# Reshaping a nanobody against a bacterial thioredoxin

A tryptophan on one of the target's strands offers its broad ring to an approaching binder. The target is thiol reductase thioredoxin from Pseudomonadota, and the binder is a 116-residue nanobody.

Target sequence: MTMPDSVIPERSELDDSQGPTVVEFGTPWCGYCKAAQPLIDEVIGQASGVWHVRVEDGKGKRLGRSYQVRLWPTLIFLKDGQEQARCVRPESRQALETALERILHNDS

Starting nanobody: EVQLVESGGGLVQPGRSLTLSCAASGFTARNYLMGWYRQAPGKQRELVAAIGRRSTDYADSVKGRFTISRDNAKNSIYLQMNSLRPEDTALYYCAADRYYGILDYWGQGTQVTVSS

Structure prediction before any mutation:
């Protein structure tokens, strides 16, 4: 069972978006993706006001290519459509929290 | 502990209306792709309606009769079902896409039965 493509955002929708967004790229069969899920759910899934969308990446998938995603999972942290940080194969709570703070609190 | 709890199902006569509710807990529903699916006896589970941040989609069989919506204050999604028909009889499930295009969170379902 899958969501229809019509509700998955295109790159232009993300570029024009307002507020904090996390776009997470990966696949259902990816071991690193599975291993990271509890940590991602704990940190990102509990953040209010963050648009979190998990997007399948791979052959024929242009959205991940447009962000130059090369490894899974990769989380792209956007503020008002602009990438502020990314996490590749996150292994710590701190890595995710630091990236999330850049789109929630405007770290300087 | 993610939970999706459907309510609002029942027995109704053809032509009547019904509103289904899905309350989410353990995550913020506004931040994820969500939808309603249904399964009639002997049939495969099928999409009814889906809702993203700025978009919705509907099965052809329900367009113009059903409306999906979200209430962020109640952390819930809804399905307004108008002009109900006997073929809408099914177990209706709320679902969320939290794992790369796979619907990995499902409610227990709420039964809708449309008969005269």
């Amino acid at each position: 069972m899958t969501m229809p493509d019509s509700v998955i955002p295109e790159r232009s929708e993300l570029d024009d978006s307002q507020g904090p967004t996390v776009v997470e790229f990966g696949t259902p069969w990816c071991g690193y993706c599975k291993a990271a899920q509890p940590l991602i759910d704990e940190v990102i899934g509990q953040a209010s006001g963050v648009w979190h969308v998990r997007v399948e990446d791979g052959k024929g998938k242009r959205l991940g290519r447009s962000y130059q995603v090369r490894l899974w999972p990769t989380l792209i942290f956007l503020k008002d459509g602009q990438e502020q940080a990314r996490c590749v194969r996150p292994e710590s709570r701190q890595a995710l929290e630091t990236a999330l703070e850049r789109i929630l609190h405007n770290d300087s | 502990e993610v939970q999706l709890v459907e309510s609002g199902g029942g027995l109704v006569q053809p032509g009547r209306s019904l509103t289904l509710s899905c309350a989410a807990s353990g995550f913020t529903a506004r931040n994820y792709l969500m939808g309603w699916y249904r399964q009639a006896p002997g049939k495969q589970r099928e999409l009814v309606a889906a809702i993203g941040r700025r978009s919705t989609d509907y099965a052809d069989s329900v367009k113009g009769r059903f409306t999906i919506s979200r209430d962020n204050a109640k952390n819930s999604i809804y399905l307004q079902m108008n002009s109900l028909r006997p073929e809408d009889t099914a177990l209706y499930y709320c679902a969320a896409d939290r794992y790369y295009g796979i619907l990995d969170y499902w409610g227990q379902g709420t039964q809708v039965t449309v008969s005269s």

Every structure here, like every gain or loss in binding, is a computational estimate rather than a measurement. Numbering runs sequentially along each chain, without an antibody scheme.

At the start, the nanobody's CDR1 and CDR2 loops meet that tryptophan, target Trp51. CDR3 lies against target Glu24 through Pro28 and joins the framework in holding the target's N-terminus. Each mutant is made from, and compared with, the best design so far.

## 1. Positions 30 and 57

Problem: Does changing arginine 30 to tyrosine and aspartate 57 to leucine strengthen predicted binding?

Solution: No, predicted binding weakens greatly. Binder Arg30 only grazes target Gly49, while binder Asp57 rests against target Pro4 and Ser6 and hydrogen-bonds to the serine. Leucine cannot make that bond, but the mutant has no reliable pose and neither substitution can be blamed alone.

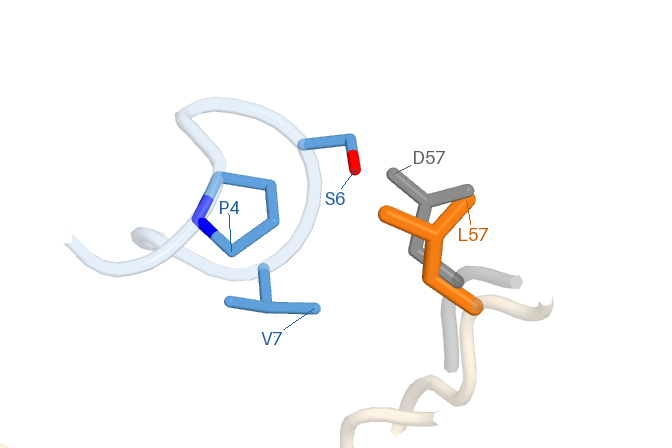
Aspartate 57 to leucine, with the old side chain gray, the new one orange, and target Pro4, Ser6 and Val7 blue. In every panel, a dashed line is a polar contact in that particular model; the text counts only contacts that most of the models share.

## 2. Position 57

Problem: Will the target be bound less tightly after changing aspartate 57 to serine?

Solution: Yes, less tightly, by prediction, and the modelled complex becomes uncertain. Serine can hydrogen-bond, so aspartate's reach or charge may be what suits target Ser6.

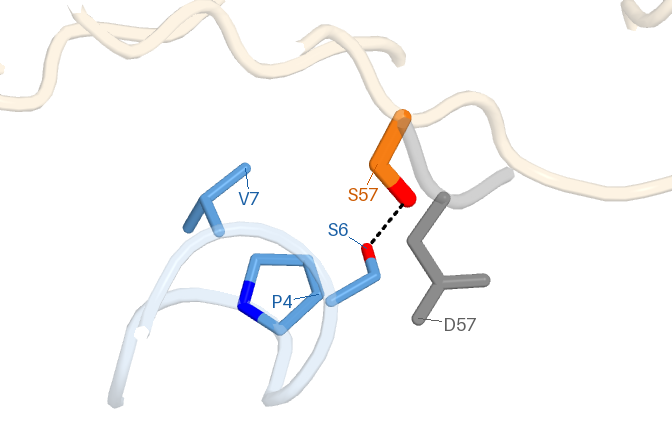
Aspartate 57 to serine beside target Pro4, Ser6 and Val7.

## 3. Positions 30 and 31

Problem: Can I order arginine 30 to tyrosine with asparagine 31 to tyrosine without worrying about losing binding?

Solution: No, binding is expected to drop sharply. Binder Asn31 sits against target Val50 and Trp51 and hydrogen-bonds to the target's backbone. A bulky ring may not fit there, though with two substitutions and no dependable pose this is conjecture.

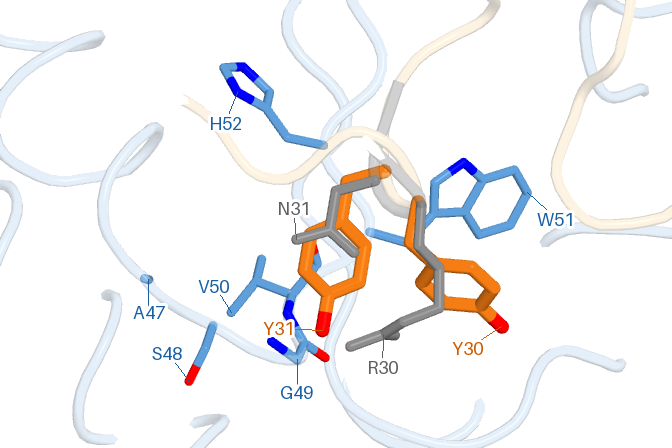
Arginine 30 and asparagine 31 to tyrosines, laid onto the earlier pose near target Gly49 through His52.

## 4. Positions 53 and 54

Problem: Could you advise whether arginine 53 to serine with arginine 54 to asparagine weakens or strengthens the binder's grip?

Solution: The pair weakens the predicted grip. Both new residues touch target Trp51, as binder Arg53 did, and binder Ser55 gains a hydrogen bond. However, binder Asn31 loses target Trp51 and its bond to target Val50, and binder Ala50 leaves target Val7. These losses may outweigh the gains.

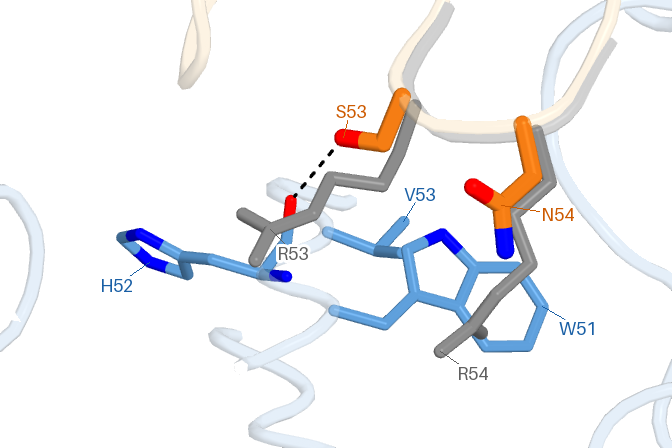
Arginine 53 to serine and arginine 54 to asparagine near target Trp51, with the old binder laid onto the new pose.

## 5. Position 100

Problem: Would tyrosine 100 to methionine tighten or loosen the grip?

Solution: It greatly loosens the computed grip, leaving no trustworthy pose. Binder Tyr100 lies along target Glu24 through Pro28 and hydrogen-bonds to target Glu24 and Gln37. Methionine has neither the flat ring nor the hydroxyl that probably suit this partly polar surface.

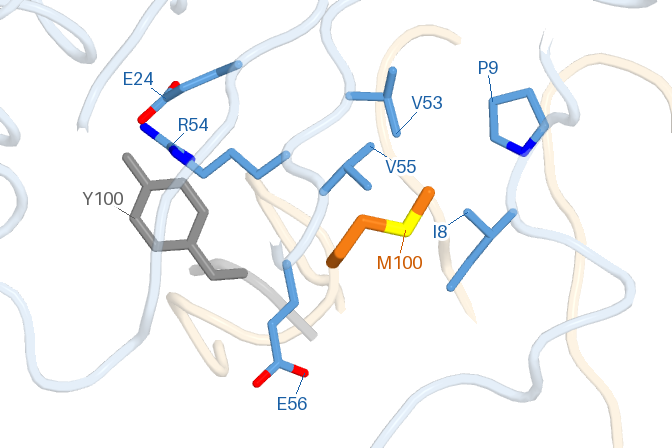
Tyrosine 100 to methionine, laid onto the earlier pose near target Glu24 and Val53 through Glu56.

## 6. Positions 32 and 102

Problem: Does tyrosine 32 to histidine with isoleucine 102 to tyrosine bring about stronger binding?

Solution: Yes, much stronger binding is predicted, and both substitutions are carried forward. Binder Ile102 touched only target Pro28. Tyrosine also reaches target Thr2, Trp29 and Glu56, hydrogen-bonding to the glutamate. Binder Tyr100 and Gly101 gain backbone bonds to target Arg54 and Met3, respectively.

Binder His32 gives up the old tyrosine's contact with target His52, and a few contacts elsewhere disappear. The larger, polar-tipped side chain at 102 is a plausible source of the gain, but neither substitution is tested alone.

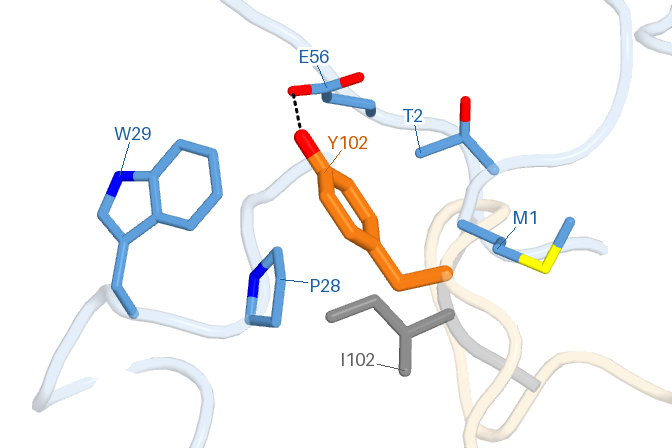
Isoleucine 102 to tyrosine among target Thr2, Pro28, Trp29 and Glu56.

## 7. Positions 33 and 101

Problem: Will the target be held less tightly after leucine 33 to tryptophan and glycine 101 to isoleucine?

Solution: Yes, the predicted hold is far weaker. Binder Leu33 nestles against target Met3 and Val7, and binder Gly101 pairs its backbone with that methionine. Added bulk could crowd either spot, but no reliable structure emerges to show this.

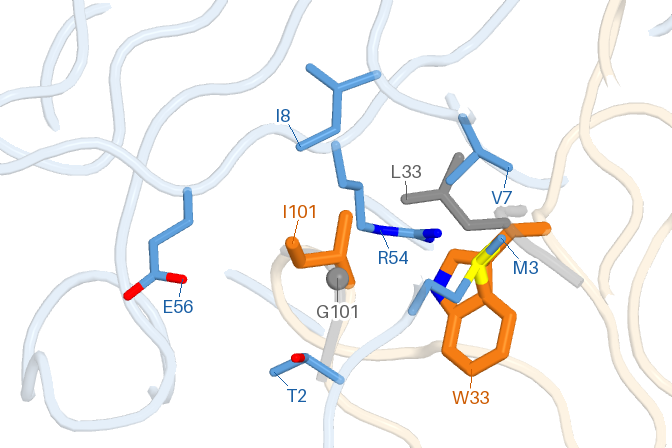
Leucine 33 to tryptophan and glycine 101 to isoleucine near target Met3, Val7 and Arg54.

## 8. Position 99

Problem: Can I order tyrosine 99 to leucine without fear of losing binding?

Solution: Yes, binding is expected to improve, and this mutant becomes the best design so far. Leucine keeps contact with target Gln37 and Arg54 but lets go of target Pro28, while binder Tyr100 loses its backbone bond to target Arg54. A ring seems unnecessary here, though the contacts do not explain the gain.

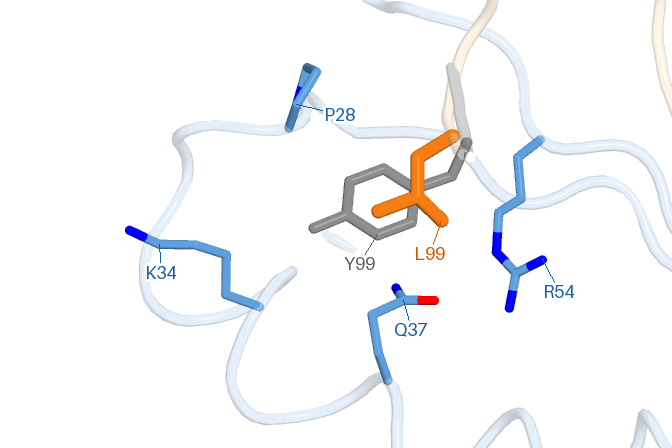
Tyrosine 99 to leucine beside target Pro28, Lys34, Gln37 and Arg54.

## 9. Position 31

Problem: Could you tell me whether asparagine 31 to aspartate weakens or strengthens the grip?

Solution: It greatly weakens the modelled grip. In the best design so far, binder Asn31 hydrogen-bonds to the backbone of target His52. Aspartate scarcely reaches that residue, and binder Tyr100 loses target Phe25. The two side chains are similar in size, so losing the amide donor or adding a charge is the likely cause.

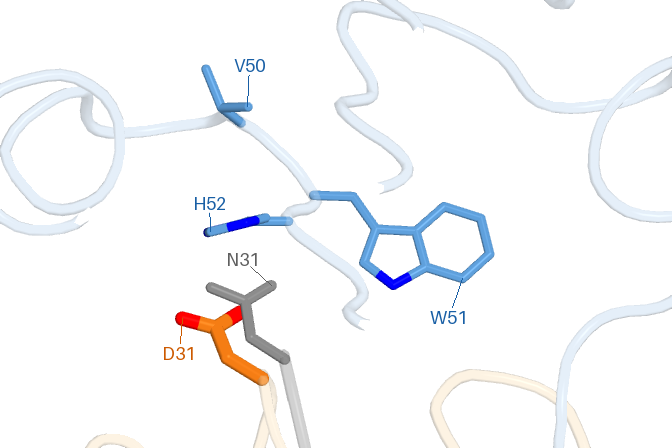
Asparagine 31 to aspartate beside target Val50, Trp51 and His52.

## 10. Positions 51 and 103

Problem: Would isoleucine 51 to leucine with leucine 103 to aspartate tighten or loosen the hold?

Solution: The predicted hold loosens sharply. Binder position 51 merely brushes target Val7 either way. Binder Asp103 keeps leucine's backbone bond and contact with target Met1 but loses target Thr2 and Met3, and binder Leu99 leaves target Arg54. A carboxylate probably sits poorly among the greasy methionines, although it is not tested alone.

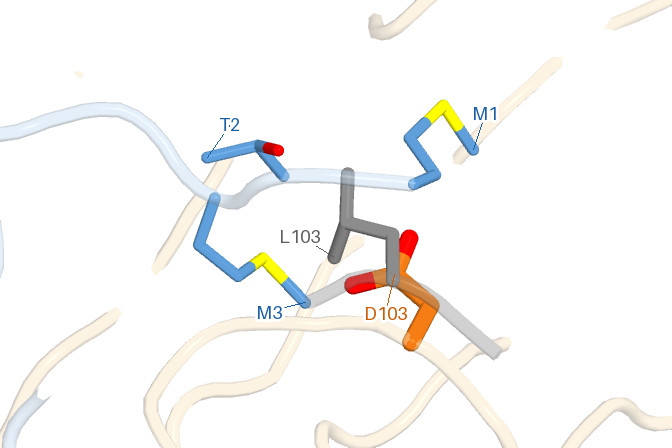
Leucine 103 to aspartate against target Met1, Thr2 and Met3.

## 11. Positions 31 and 53

Problem: Does asparagine 31 to histidine with arginine 53 to leucine produce stronger binding?

Solution: No, computed binding weakens. Binder Leu53 still meets target Trp51, but binder His31 trades the hydrogen bond to target His52 for glancing contacts. Binder Leu33 also loses target Val7, and binder Tyr100 its bond to target Gln37. Histidine may lack asparagine's bonding geometry, though either substitution could contribute.

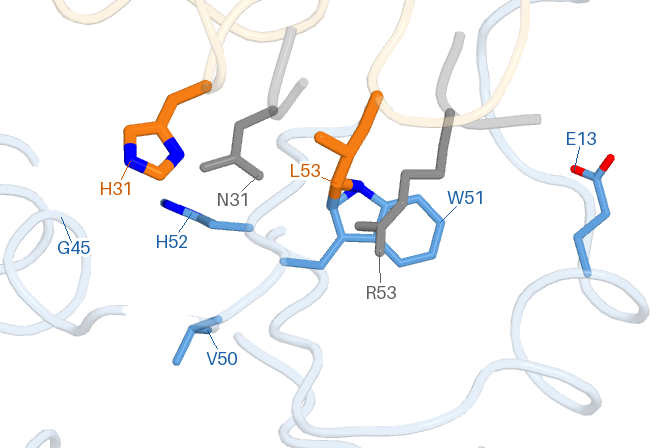
Asparagine 31 to histidine and arginine 53 to leucine around target Val50, Trp51 and His52.

## 12. Positions 30 and 53

Problem: Will the target be bound less tightly after arginine 30 to lysine and arginine 53 to lysine?

Solution: Yes, far less tightly in the prediction. Binder Lys30 loses arginine's faint contacts with target Gly49 through Trp51, binder Lys53 stays on that tryptophan, and binder Tyr100 loses its bond to target Gln37. Keeping the charges seems insufficient, but these small changes hardly explain so large a drop.

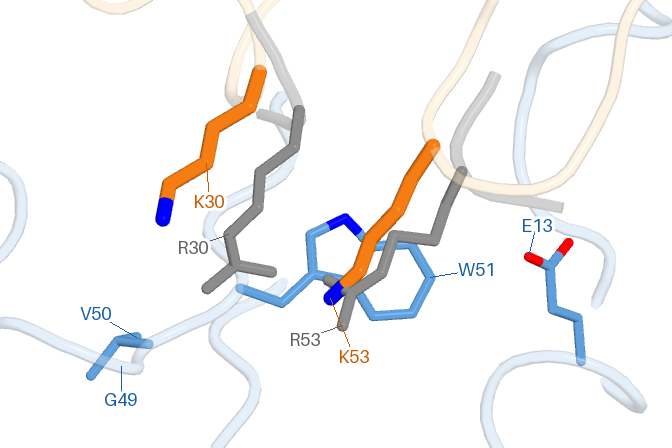
Arginines 30 and 53 to lysines near target Glu13, Gly49, Val50 and Trp51.

## 13. Positions 55 and 103

Problem: Can I order serine 55 to phenylalanine with leucine 103 to asparagine without risking binding?

Solution: No, a steep drop is predicted, with no settled pose. Binder Ser55 only skims target Ser6 and Val7, whereas binder Leu103 covers target Met1 through Met3. As with aspartate, a polar residue at 103 may forfeit hydrophobic contact, though the phenylalanine could also interfere.

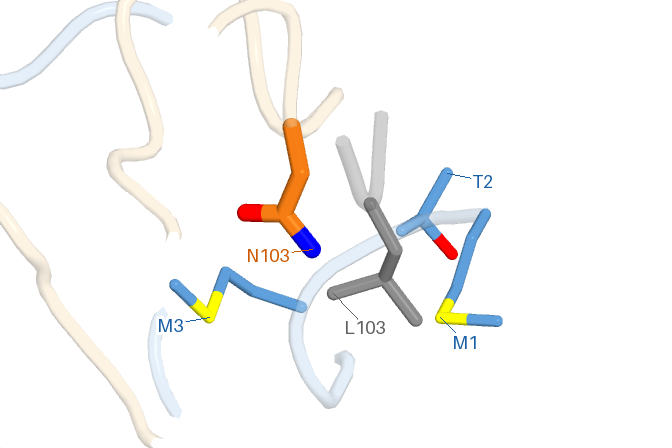
Leucine 103 to asparagine beside target Met1, Thr2 and Met3.

## 14. Positions 33 and 100

Problem: Could you advise whether leucine 33 to tryptophan with tyrosine 100 to asparagine weakens or strengthens the grip?

Solution: The expected grip is much weaker, and the binder cannot be placed with confidence. Tryptophan may crowd target Met3 and Val7, while asparagine is probably too small to replace tyrosine between target Glu24, Pro28 and Glu56. Their effects cannot be separated.

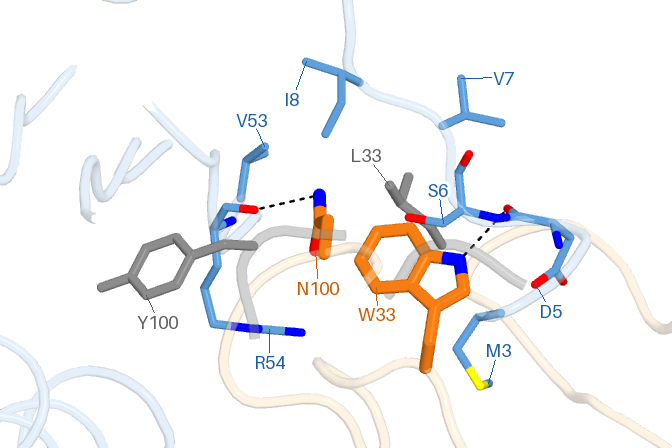
Leucine 33 to tryptophan and tyrosine 100 to asparagine near target Met3, Val7 and Arg54.

## 15. Position 100

Problem: Would tyrosine 100 to serine tighten or loosen the grip?

Solution: The predicted grip loosens greatly, and no convincing complex forms. Serine keeps a hydroxyl, but presumably cannot reach target Glu24 and Gln37 or fill the ring's space.

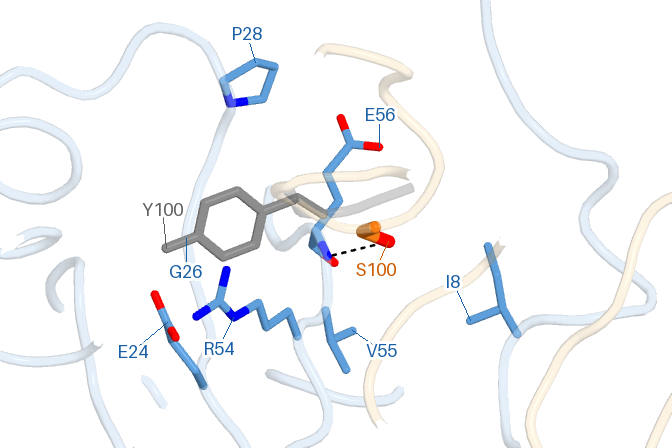
Tyrosine 100 to serine among target Glu24, Gly26, Pro28 and Arg54.

## 16. Position 100

Problem: Does tyrosine 100 to valine bring about stronger binding?

Solution: No, modelled binding weakens. The pose shifts, and valine meets target Pro9, Arg54 and Val55, with a backbone bond to the arginine. The bonds to target Glu24 and Gln37 vanish, and binder Asn31 leaves target His52. This alternative fit may explain why valine costs less than methionine or serine.

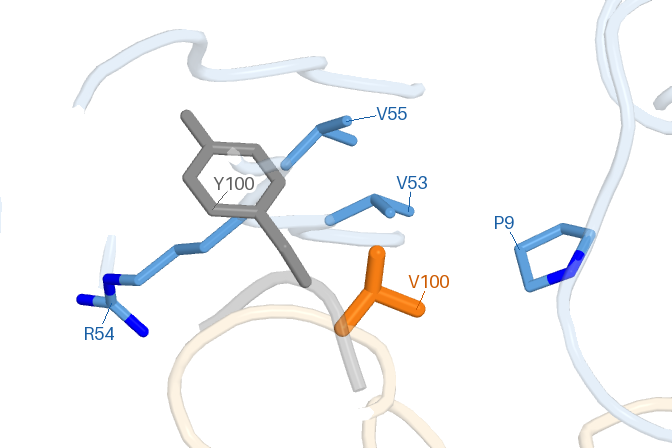
Tyrosine 100 to valine near target Pro9, Arg54 and Val55, with the old binder laid onto the new pose.

## What this target wants

The overall best design carries tyrosine 32 to histidine, tyrosine 99 to leucine and isoleucine 102 to tyrosine. Its interface is confidently modelled, and it is predicted to bind far better than the start.

Final nanobody: EVQLVESGGGLVQPGRSLTLSCAASGFTARNHLMGWYRQAPGKQRELVAAIGRRSTDYADSVKGRFTISRDNAKNSIYLQMNSLRPEDTALYYCAADRLYGYLDYWGQGTQVTVSS

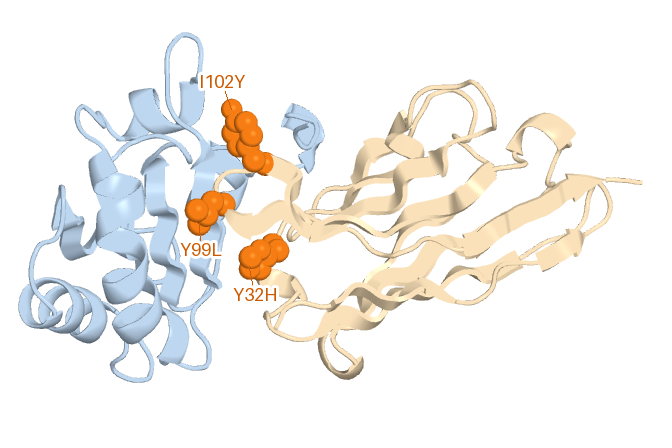
The whole final complex, with the target pale blue, the binder pale orange and the substituted side chains as orange spheres.

The predictions favor an interface centred on CDR3. Binder Tyr100 supplies a ring and hydrogen bonds to target Glu24 and Gln37, and no replacement tried matches it. Binder Tyr102, introduced alongside His32, extends the contact to target Trp29 and Glu56, while leucine outperforms tyrosine at binder position 99.

Around this core, they favor binder Asn31 for bonding to the target's backbone and binder Asp57 beside target Ser6. Paired substitutions suggest, less firmly, keeping the binder's hydrophobic Leu33 and Leu103 and its small Gly101 against the target's N-terminal stretch, along with its arginines at 30, 53 and 54. They argue against removing the ring at binder position 100, placing an acid at 31, adding bulk at 33 or 101, or making 103 polar.